# Reshaping a nanobody against a bacterial PCRF domain

A glutamate jutting from one of the target's helices sat where two loops of the starting nanobody met, pairing with an arginine from one and accepting hydrogen bonds from the other. The target was a bacterial PCRF domain-containing protein, or possibly one domain of it. Nothing was tested at the bench: the structures and all changes in binding were computed.

Target sequence: RYDELNELLSDPDVVSDPKRLRALSKEQSGITAPVETYREYKNVNEQINETKDLLGEKLDDEMREMAKEVFAELQKEKADLEERLKLLL

Starting nanobody: DVQLVESGGGLVQAGGSLRVSCAASGRTFSIRIVGWFRQAPGKEREFVAAINWSGGSTYYADSVKGRFTISRDSAKNTVYLQMNSLKPEDTAVYYCAARDRRRVGPADIPENYDYWGQGTQVTVSS

Computed backbone of the complex, before any changes:
């Protein structure tokens, strides 16, 4: 529905109809933030898994430390997104 | 999009020092890692150094360890490469590159970088 709403809000026939535009815009604003936040959460979880895989490989000590730092950043980002999702739901 | 602009290249005598800069603009919050690469004529692009944009950890190629220092000024969205004890073999075009926060992988592989600057020429005379 999110992609459909975005396409409808760009449609000249919809944009020229004030009642329809207003109704679709209201629906979009109630959906956009949760959908975008959840997509970002899924992406961060994917990156966490990929970083775990990288840390399981043989790496230079310095590159391993950089990857560990990225892993810690991703865990914090995950926690922040979980908090945002609680507020949006 | 992120835009990267290098500056500070030039001609310097062997044993001398030079600092190159990489100014980032646009969606800079999406940057995870910034790296410096270099390419001499007829050679492949070679990793030089990388820094975690927010965390500050660094990684250097063996050929530059102890001579080059990568750093970041967060207030200016700028990454620096301080090059000391320069040698003629350091002569190259130096490229700044940035990795989007969505990408994971070793920091010394150019294919793991999403945004590239135009390059700045560093020439070290003997």
């Amino acid at each position: 529905r999110y992609d459909e709403l975005n396409e409808l809000l760009s449609d000249p026939d919809v944009v020229s109809d004030p009642k329809r535009l207003r109704a679709l815009s209201k629906e979009q604003s109630g959906i956009t933030a949760p959908v975008e936040t959840y997509r970002e959460y899924k992406n961060v979880n994917e990156q966490i898994n990929e970083t775990k895989d990288l840390l399981g490989e043989k790496l230079d000590d310095e590159m391993r430390e950089m990857a560990k730092e990225v892993f810690a950043e991703l865990q914090k980002e995950k926690a922040d997104l979980e908090e945002r999702l609680k507020l949006l739901l | 999009d992120v835009q990267l602009v290098e500056s500070g290249g030039g001609l310097v005598q062997a044993g001398g020092s030079l600092r190159v800069s990489c100014a980032a603009s646009g969606r800079t919050f999406s940057i995870r890692i910034v790296g410096w690469f270099r390419q001499a004529p007829g050679k492949e692009r070679e990793f030089v150094a990388a820094i975690n944009w927010s965390g500050g950890s660094t990684y250097y190629a063996d050929s530059v360890k102890g001579r080059f220092t990568i750093s970041r000024d967060s207030a200016k969205n700028t990454v620096y490469l301080q090059m000391n004890s320069l040698k003629p073999e350091d002569t190259a075009v130096y490229y700044c590159a940035a990795r989007d926060r969505r990408r994971v992988g070793p920091a010394d592989i150019p294919e793991n970088y999403d945004y590239w600057g135009q390059g700045t020429q560093v020439t070290v005379s003997s």

Numbering runs sequentially along each chain, with no antibody scheme. That glutamate was the target's Glu73, flanked on its helix by Glu69 and Glu77, with nonpolar Met63, Met66 and Val70 nearby. The nanobody's CDR1 and CDR2 loops lay along this stretch, while CDR3 reached across to the helix bearing target Asn43, Gln47 and Leu54. Each mutant was built from the best design so far, called the parent, and compared with it.

## CDR3 and the Gln47 helix

The first mutant combined R102T and P106R. Arg102 had rested against the target's Asn43, and Pro106 against its Leu54 and Met63. The predicted effect was positive, and this mutant became the parent. Thr102 only grazed target Gln47, while Arg106 leaned on Met63. An added positive charge may suit this acidic neighborhood, but no new salt bridge appeared, and neither mutation could be credited alone.

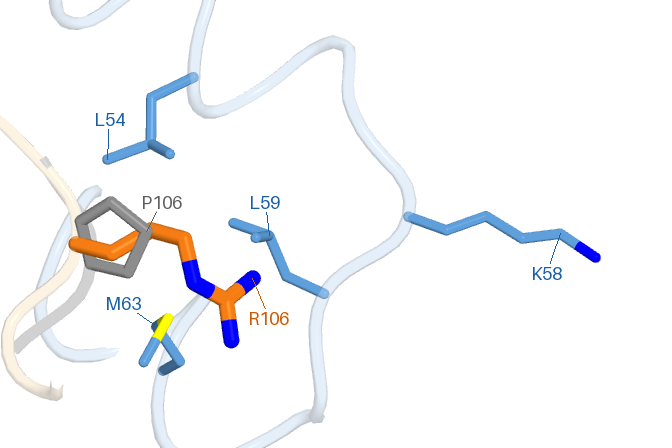
P106R near target Leu54, Lys58, Leu59 and Met63, with the old side chain gray, the new one orange and target residues blue. Here and below, any dashes link polar atoms that lie close in one sampled model; the discussion ignores those that don't recur across predictions.

Next came V104I and G105T. Val104 had packed against the target's Gln47, Glu50 and Thr51, and Gly105 had brushed Leu54. Predicted affinity fell sharply. Ile104 traded target Glu50 for Val70, and Thr105 remained at the edge of Leu54. Extra bulk may have crowded the loop, or the backbone may have needed glycine's flexibility.

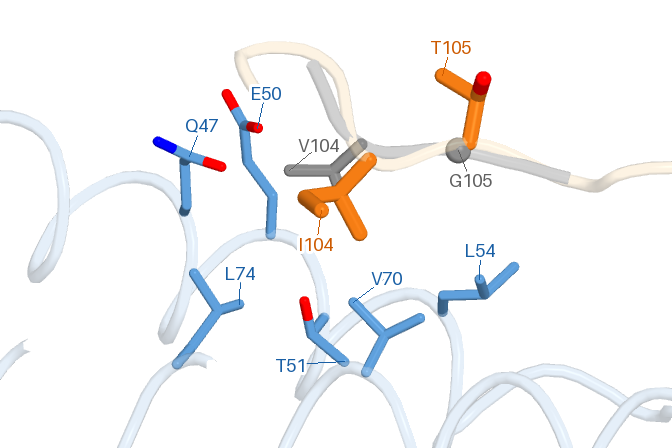
V104I and G105T among target Gln47, Glu50, Thr51, Leu54, Val70 and Leu74.

R99I and R103V replaced two CDR3 arginines. Arg99 had no lasting contact with the target, and Arg103 only skimmed its Gln47. The mutant ranked better, and both mutations were carried forward. Neither new residue engaged the target steadily, so contacts did not explain the gain; an effect on loop shape was one possibility.

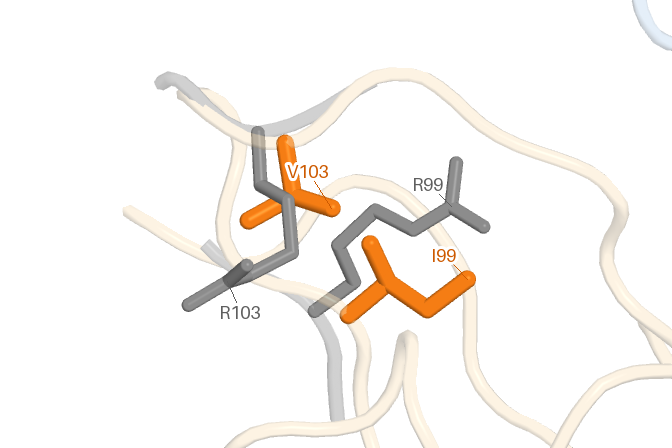
R99I and R103V, with no target residue close enough to draw.

## Around the Glu69, Glu73 and Glu77 ridge

R32E in CDR1 was paired with G55I in CDR2. Arg32 had lain on the target's Val70 and formed salt bridges with Glu73 and Glu77, while the Gly55 backbone hydrogen-bonded to Glu73. The predicted effect was strongly negative, and no reliable binding pose emerged. A glutamate facing glutamates would be repelled, though a branched residue in place of glycine could also have distorted CDR2.

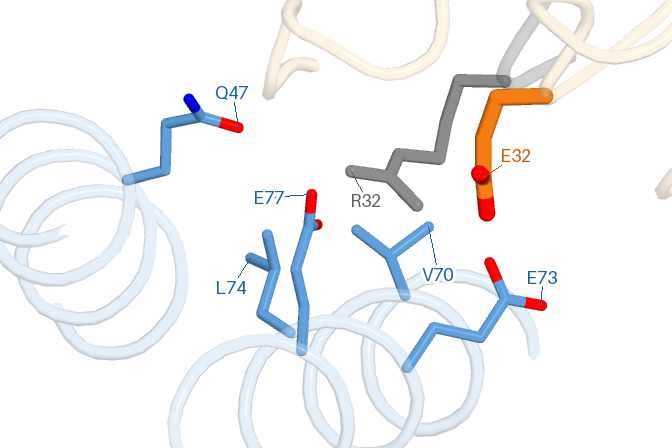
R32E beside target Val70, Glu73, Leu74 and Glu77.

G56R put an arginine where glycine had made only glancing contact with the target's Glu69. It ranked worse. Arg56 did pack against Glu69 and form a salt bridge with it, and the binder's Ser57 gained contact with target Met66. However, Asn52, Ser54 and Gly55 all lost their hydrogen bonds to target Glu73. The new ion pair apparently cost more than it returned.

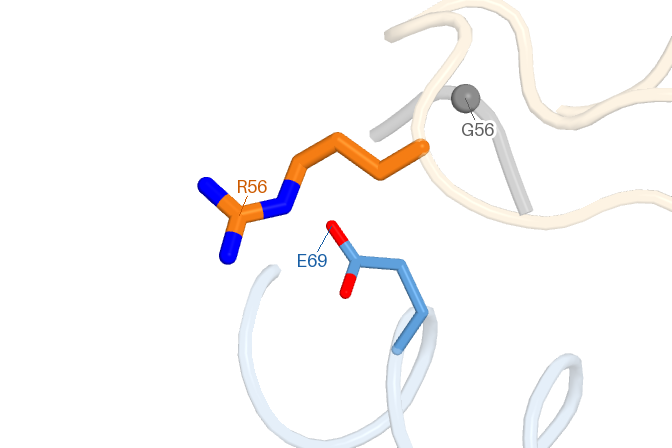
G56R next to target Glu69.

R32Q removed the charge that paired with target Glu73 and Glu77, and T58M replaced a threonine that lightly touched target Glu62 and Met66. Together they were expected to hurt. Gln32 stayed on Val70 and hydrogen-bonded to Glu73, while Met58 merely grazed Met66. A neutral hydrogen bond was probably a poor substitute for the salt bridges.

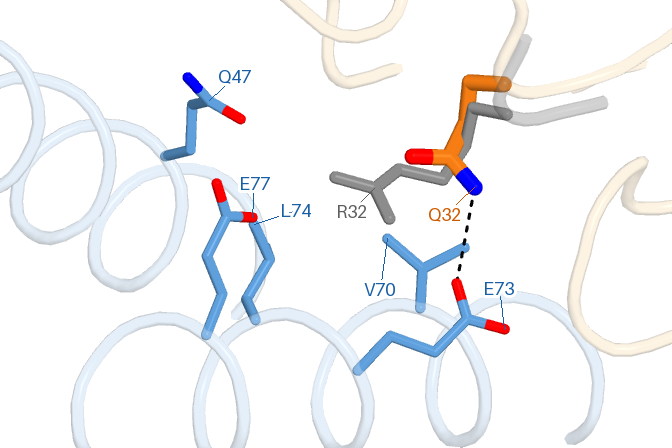
R32Q facing target Val70, Glu73 and Glu77.

N52Y and R101Y introduced two tyrosines. Asn52 had nestled against the target's Glu69, hydrogen-bonding to it and to Glu73; Arg101, in this parent, only brushed Gln47. Predicted affinity dropped steeply, and the nanobody could not be placed with confidence. An aromatic ring may not have fitted where the compact amide sat, although the mutation at 101 could have contributed.

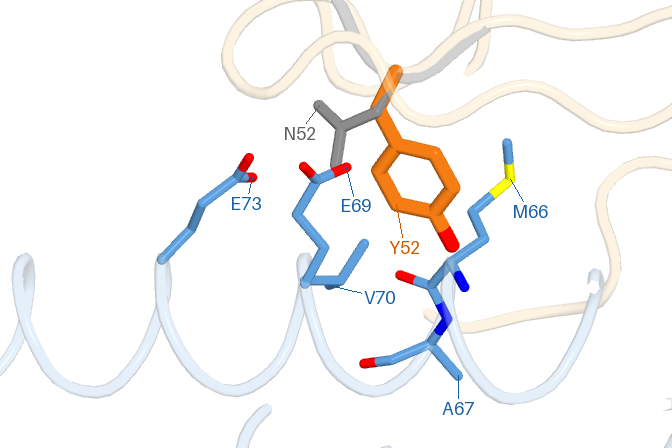
N52Y laid onto the parent's pose, near target Met66, Glu69, Val70 and Glu73.

G55V and S57D both altered CDR2. Gly55 had offered its backbone to target Glu73, and Ser57 had bonded to Glu69 through both backbone and side chain. This mutant ranked far worse. Val55 and Asp57 pressed against those glutamates without hydrogen-bonding, and the binder's Asn52 let go of Glu69. New contacts from Arg32 to target Gln47 and from Arg106 to target Leu59 did not compensate. Lost hydrogen bonds and like charges side by side were the likely problems.

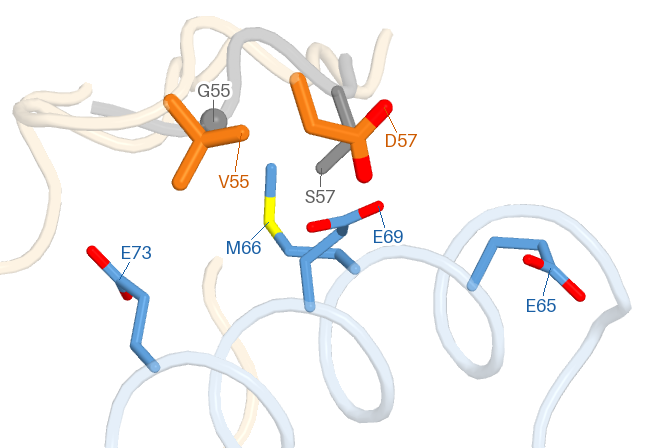
G55V and S57D alongside target Glu65, Met66, Glu69 and Glu73.

R32S, made alone, shortened the side chain that had spanned target Val70, Glu73 and Glu77. Predicted affinity fell. Ser32 scarcely reached Val70 and formed no salt bridge. Along with the glutamine and glutamate mutants, this suggested that the position needed both length and positive charge.

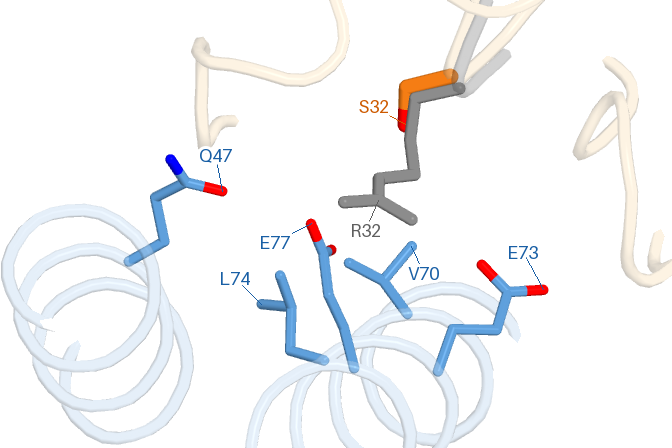
R32S opposite target Val70, Glu73 and Glu77.

R101I changed only the CDR3 arginine that skimmed the target's Gln47. The predicted effect was negative. Ile101 skimmed Gln47 too, so the immediate contacts offered no explanation. Arg101 had formed a salt bridge with target Glu77 in the starting design, however, and its charge may still have been useful.

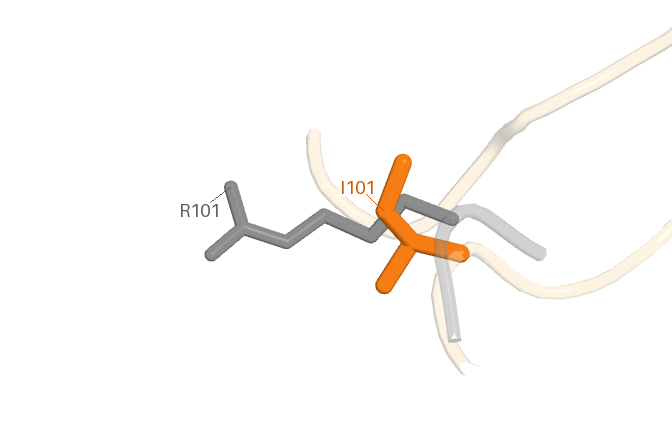
R101I, with no target residue within drawing distance.

S54N replaced a serine hydrogen-bonded to target Glu73, and N112S an asparagine with no steady target contact. The ranking was essentially unchanged, and the parent was kept. Asn54 only grazed Glu73. Elsewhere, the Arg101 backbone gained a hydrogen bond to target Gln47, and Val104 slipped off target Thr51. The serine's bond seemed dispensable, or its loss was offset.

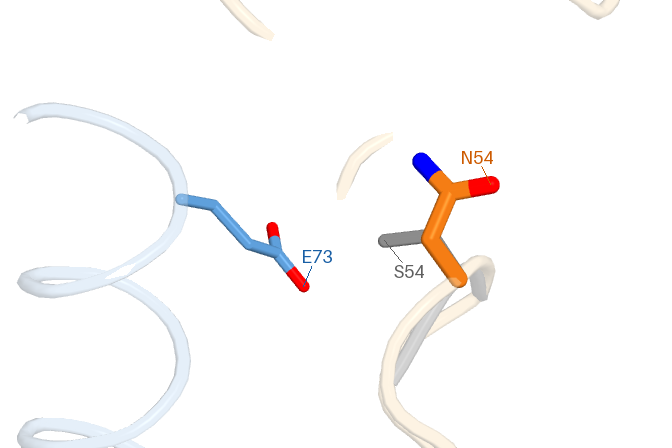
S54N beside target Glu73.

## Around Met63 and Met66

S57Y and D108E enlarged two residues: Ser57, hydrogen-bonded to the target's Glu69, and Asp108, packed on its Met63. The pair was expected to hurt badly. Tyr57 spread across target Glu65, Met66 and Glu69, and Glu108 drew back from Met63. Arg32 added packing on target Leu74, and Arg106 on Leu54 and Leu59, but Asn52, Gly55 and position 57 all lost their hydrogen bonds to the glutamates. The ring may have pried CDR2 out of position.

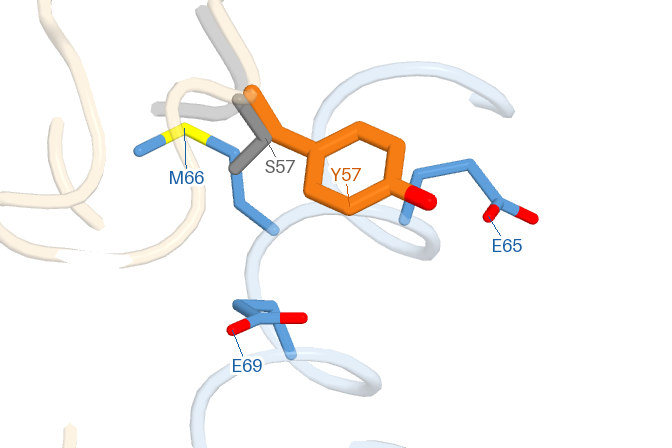
S57Y against target Glu65, Met66 and Glu69.

T102K and D108N made CDR3 more positive. Thr102 had been just within reach of target Gln47, and Asp108 had rested on Met63. Predicted affinity held about level, so neither mutation was retained. Lys102 and Asn108 made the same contacts as their predecessors, while Arg106 found a salt bridge with target Glu57. Position 108 apparently did not require a negative charge, and added positive charge brought no automatic gain.

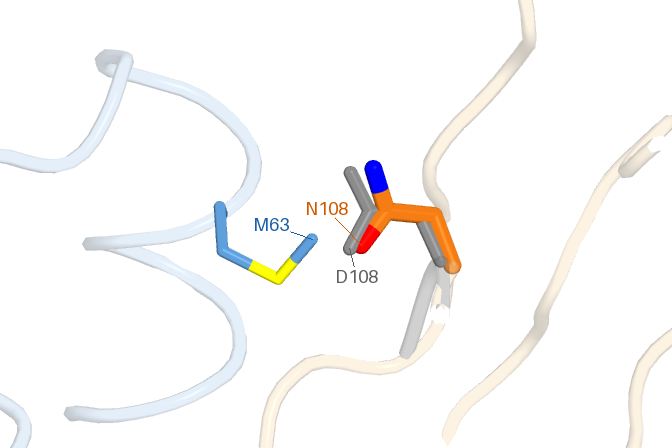
D108N next to target Met63.

A50Y was combined with another try of S57D. The binder's Ala50 had lightly touched target Met66, and Ser57 had been bonded to Glu69. The mutant ranked much worse, with no dependable pose. Aspartate again risked repulsion from Glu69, and tyrosine may have been too large for alanine's space, but the two effects could not be separated.

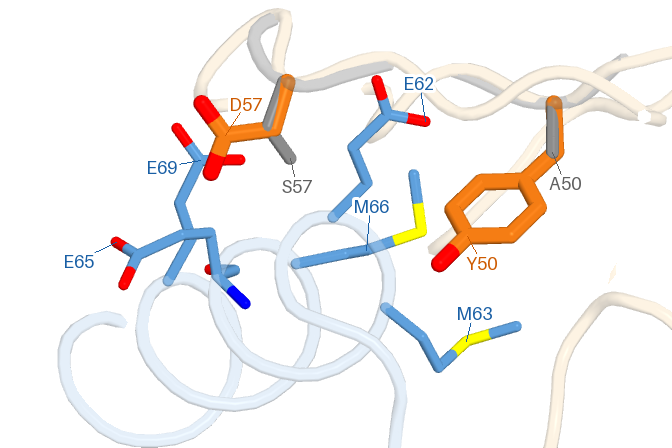
A50Y and S57D laid onto the parent's pose, near target Glu62, Met63, Met66 and Glu69.

A50E and G105S changed two small binder residues that had brushed target Met66 and Leu54, respectively. The predicted effect was severely negative, and the complex could not be modelled confidently. A carboxylate would sit poorly beside methionine on an acidic surface. Both positions had now been enlarged in two unsuccessful pairs each, hinting that space was limited.

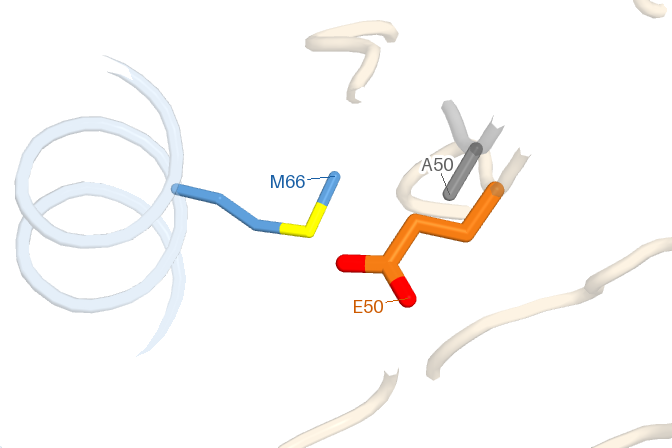
A50E close to target Met66.

N52K replaced the asparagine bridging target Glu69 and Glu73, while D108E again lengthened the residue on Met63. Predicted affinity plunged, leaving no trustworthy pose. Lysine's charge matched the glutamates but, as with tyrosine, its size may have been incompatible with the hydrogen bonding there. Glu108 also remained a suspect, having appeared in another heavy loss.

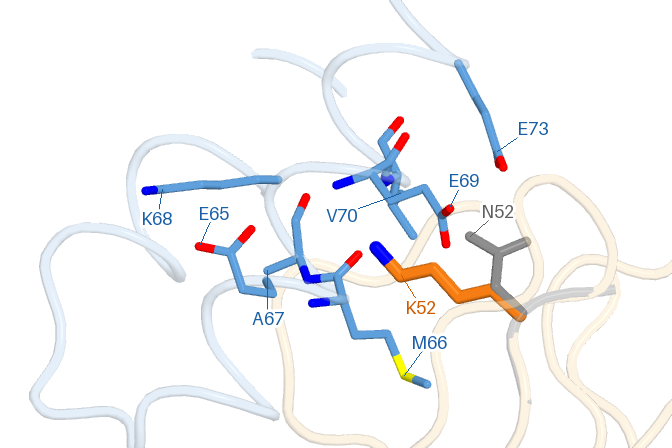
N52K laid onto the parent's pose, among target Met66, Glu69, Val70 and Glu73.

Y59N and T102M followed. The binder's Tyr59 had hydrogen-bonded to target Asp60 and covered Asp60, Glu62 and Met63, whereas Thr102 had hardly touched Gln47. This mutant ranked worse. Asn59 kept only the Glu62 contact, and Met102 reached target Asn43. The backbone of the binder's Tyr60 bonded to Glu62 and Arg106 met target Leu59, but Ala107 left Met63. Losing the aromatic ring's broad contact was the likeliest cost.

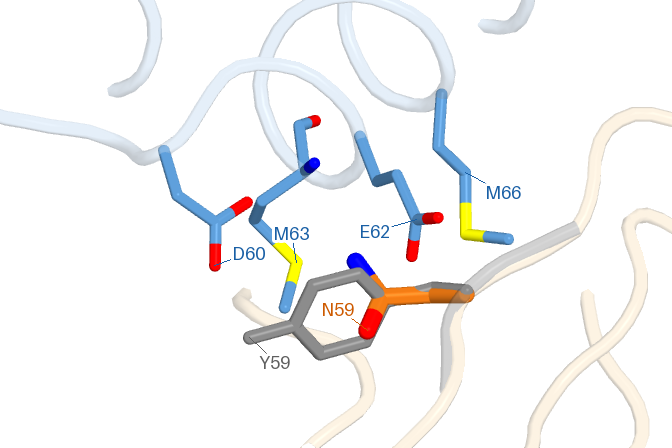
Y59N near target Asp60, Glu62, Met63 and Met66.

## The surface at Gln47, Glu50 and Thr51

V104A trimmed the valine packed against these target residues. Predicted affinity rose, and the mutation was kept. Ala104 retained Gln47 and Glu50 but released Thr51. The backbones of Arg101 and Thr102 gained hydrogen bonds to target Gln47 and Asn43, respectively, and Arg106 settled on Leu54. Gly55 lost its bond to target Glu73, and Ala107 its packing on Met63. The smaller side chain probably let CDR3 lie closer to the helix, consistent with the poor showing of the isoleucine mutant.

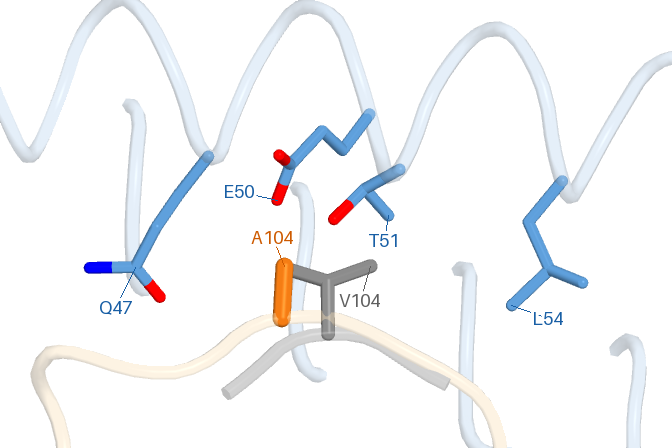
V104A facing target Gln47, Glu50, Thr51 and Leu54.

## The interface as a whole

The best design carried R99I, R102T, R103V, V104A and P106R, all in CDR3. It ranked far better than the starting nanobody, and its interface was predicted with confidence.

Final nanobody: DVQLVESGGGLVQAGGSLRVSCAASGRTFSIRIVGWFRQAPGKEREFVAAINWSGGSTYYADSVKGRFTISRDSAKNTVYLQMNSLKPEDTAVYYCAAIDRTVAGRADIPENYDYWGQGTQVTVSS

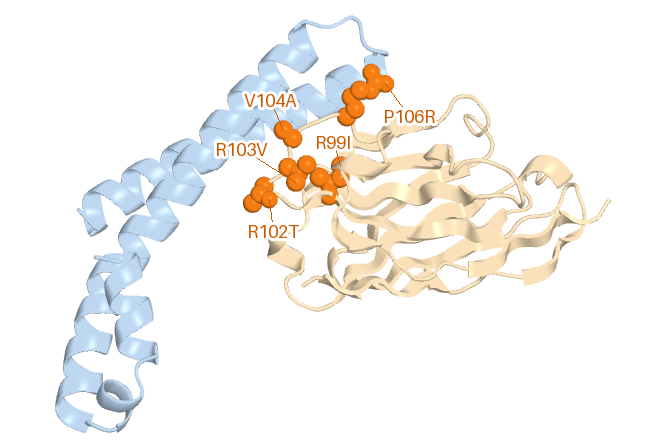
The final complex, with the target pale blue, the binder pale orange and the side chains that differ from the start as orange spheres.

Against the target's acidic ridge, the predictions favored long, positive Arg32 reaching over Val70 to Glu73 and Glu77, supported by Arg101 at Glu77. They also favored compact hydrogen-bond donors, Asn52 and Ser57, at Glu69, with Asn52 bridging to Glu73. Ser54 appeared more negotiable.

Around target Met63 and Met66, the preferred design kept nonpolar Ile33, aromatic Tyr59 and a short side chain at 108, where aspartate or asparagine seemed acceptable. On the Gln47 helix, the predictions favored a small alanine at 104, with the CDR3 backbone bonding to target Asn43 and Gln47.

They disfavored acidic residues facing the glutamates, bulk at binder positions 50, 52 and 57, and replacement of Gly55, Gly56 or Gly105, although most of that evidence came from paired mutations. Above all, the predictions favored preserving CDR2's hydrogen-bond network over adding a salt bridge or more packing at its expense.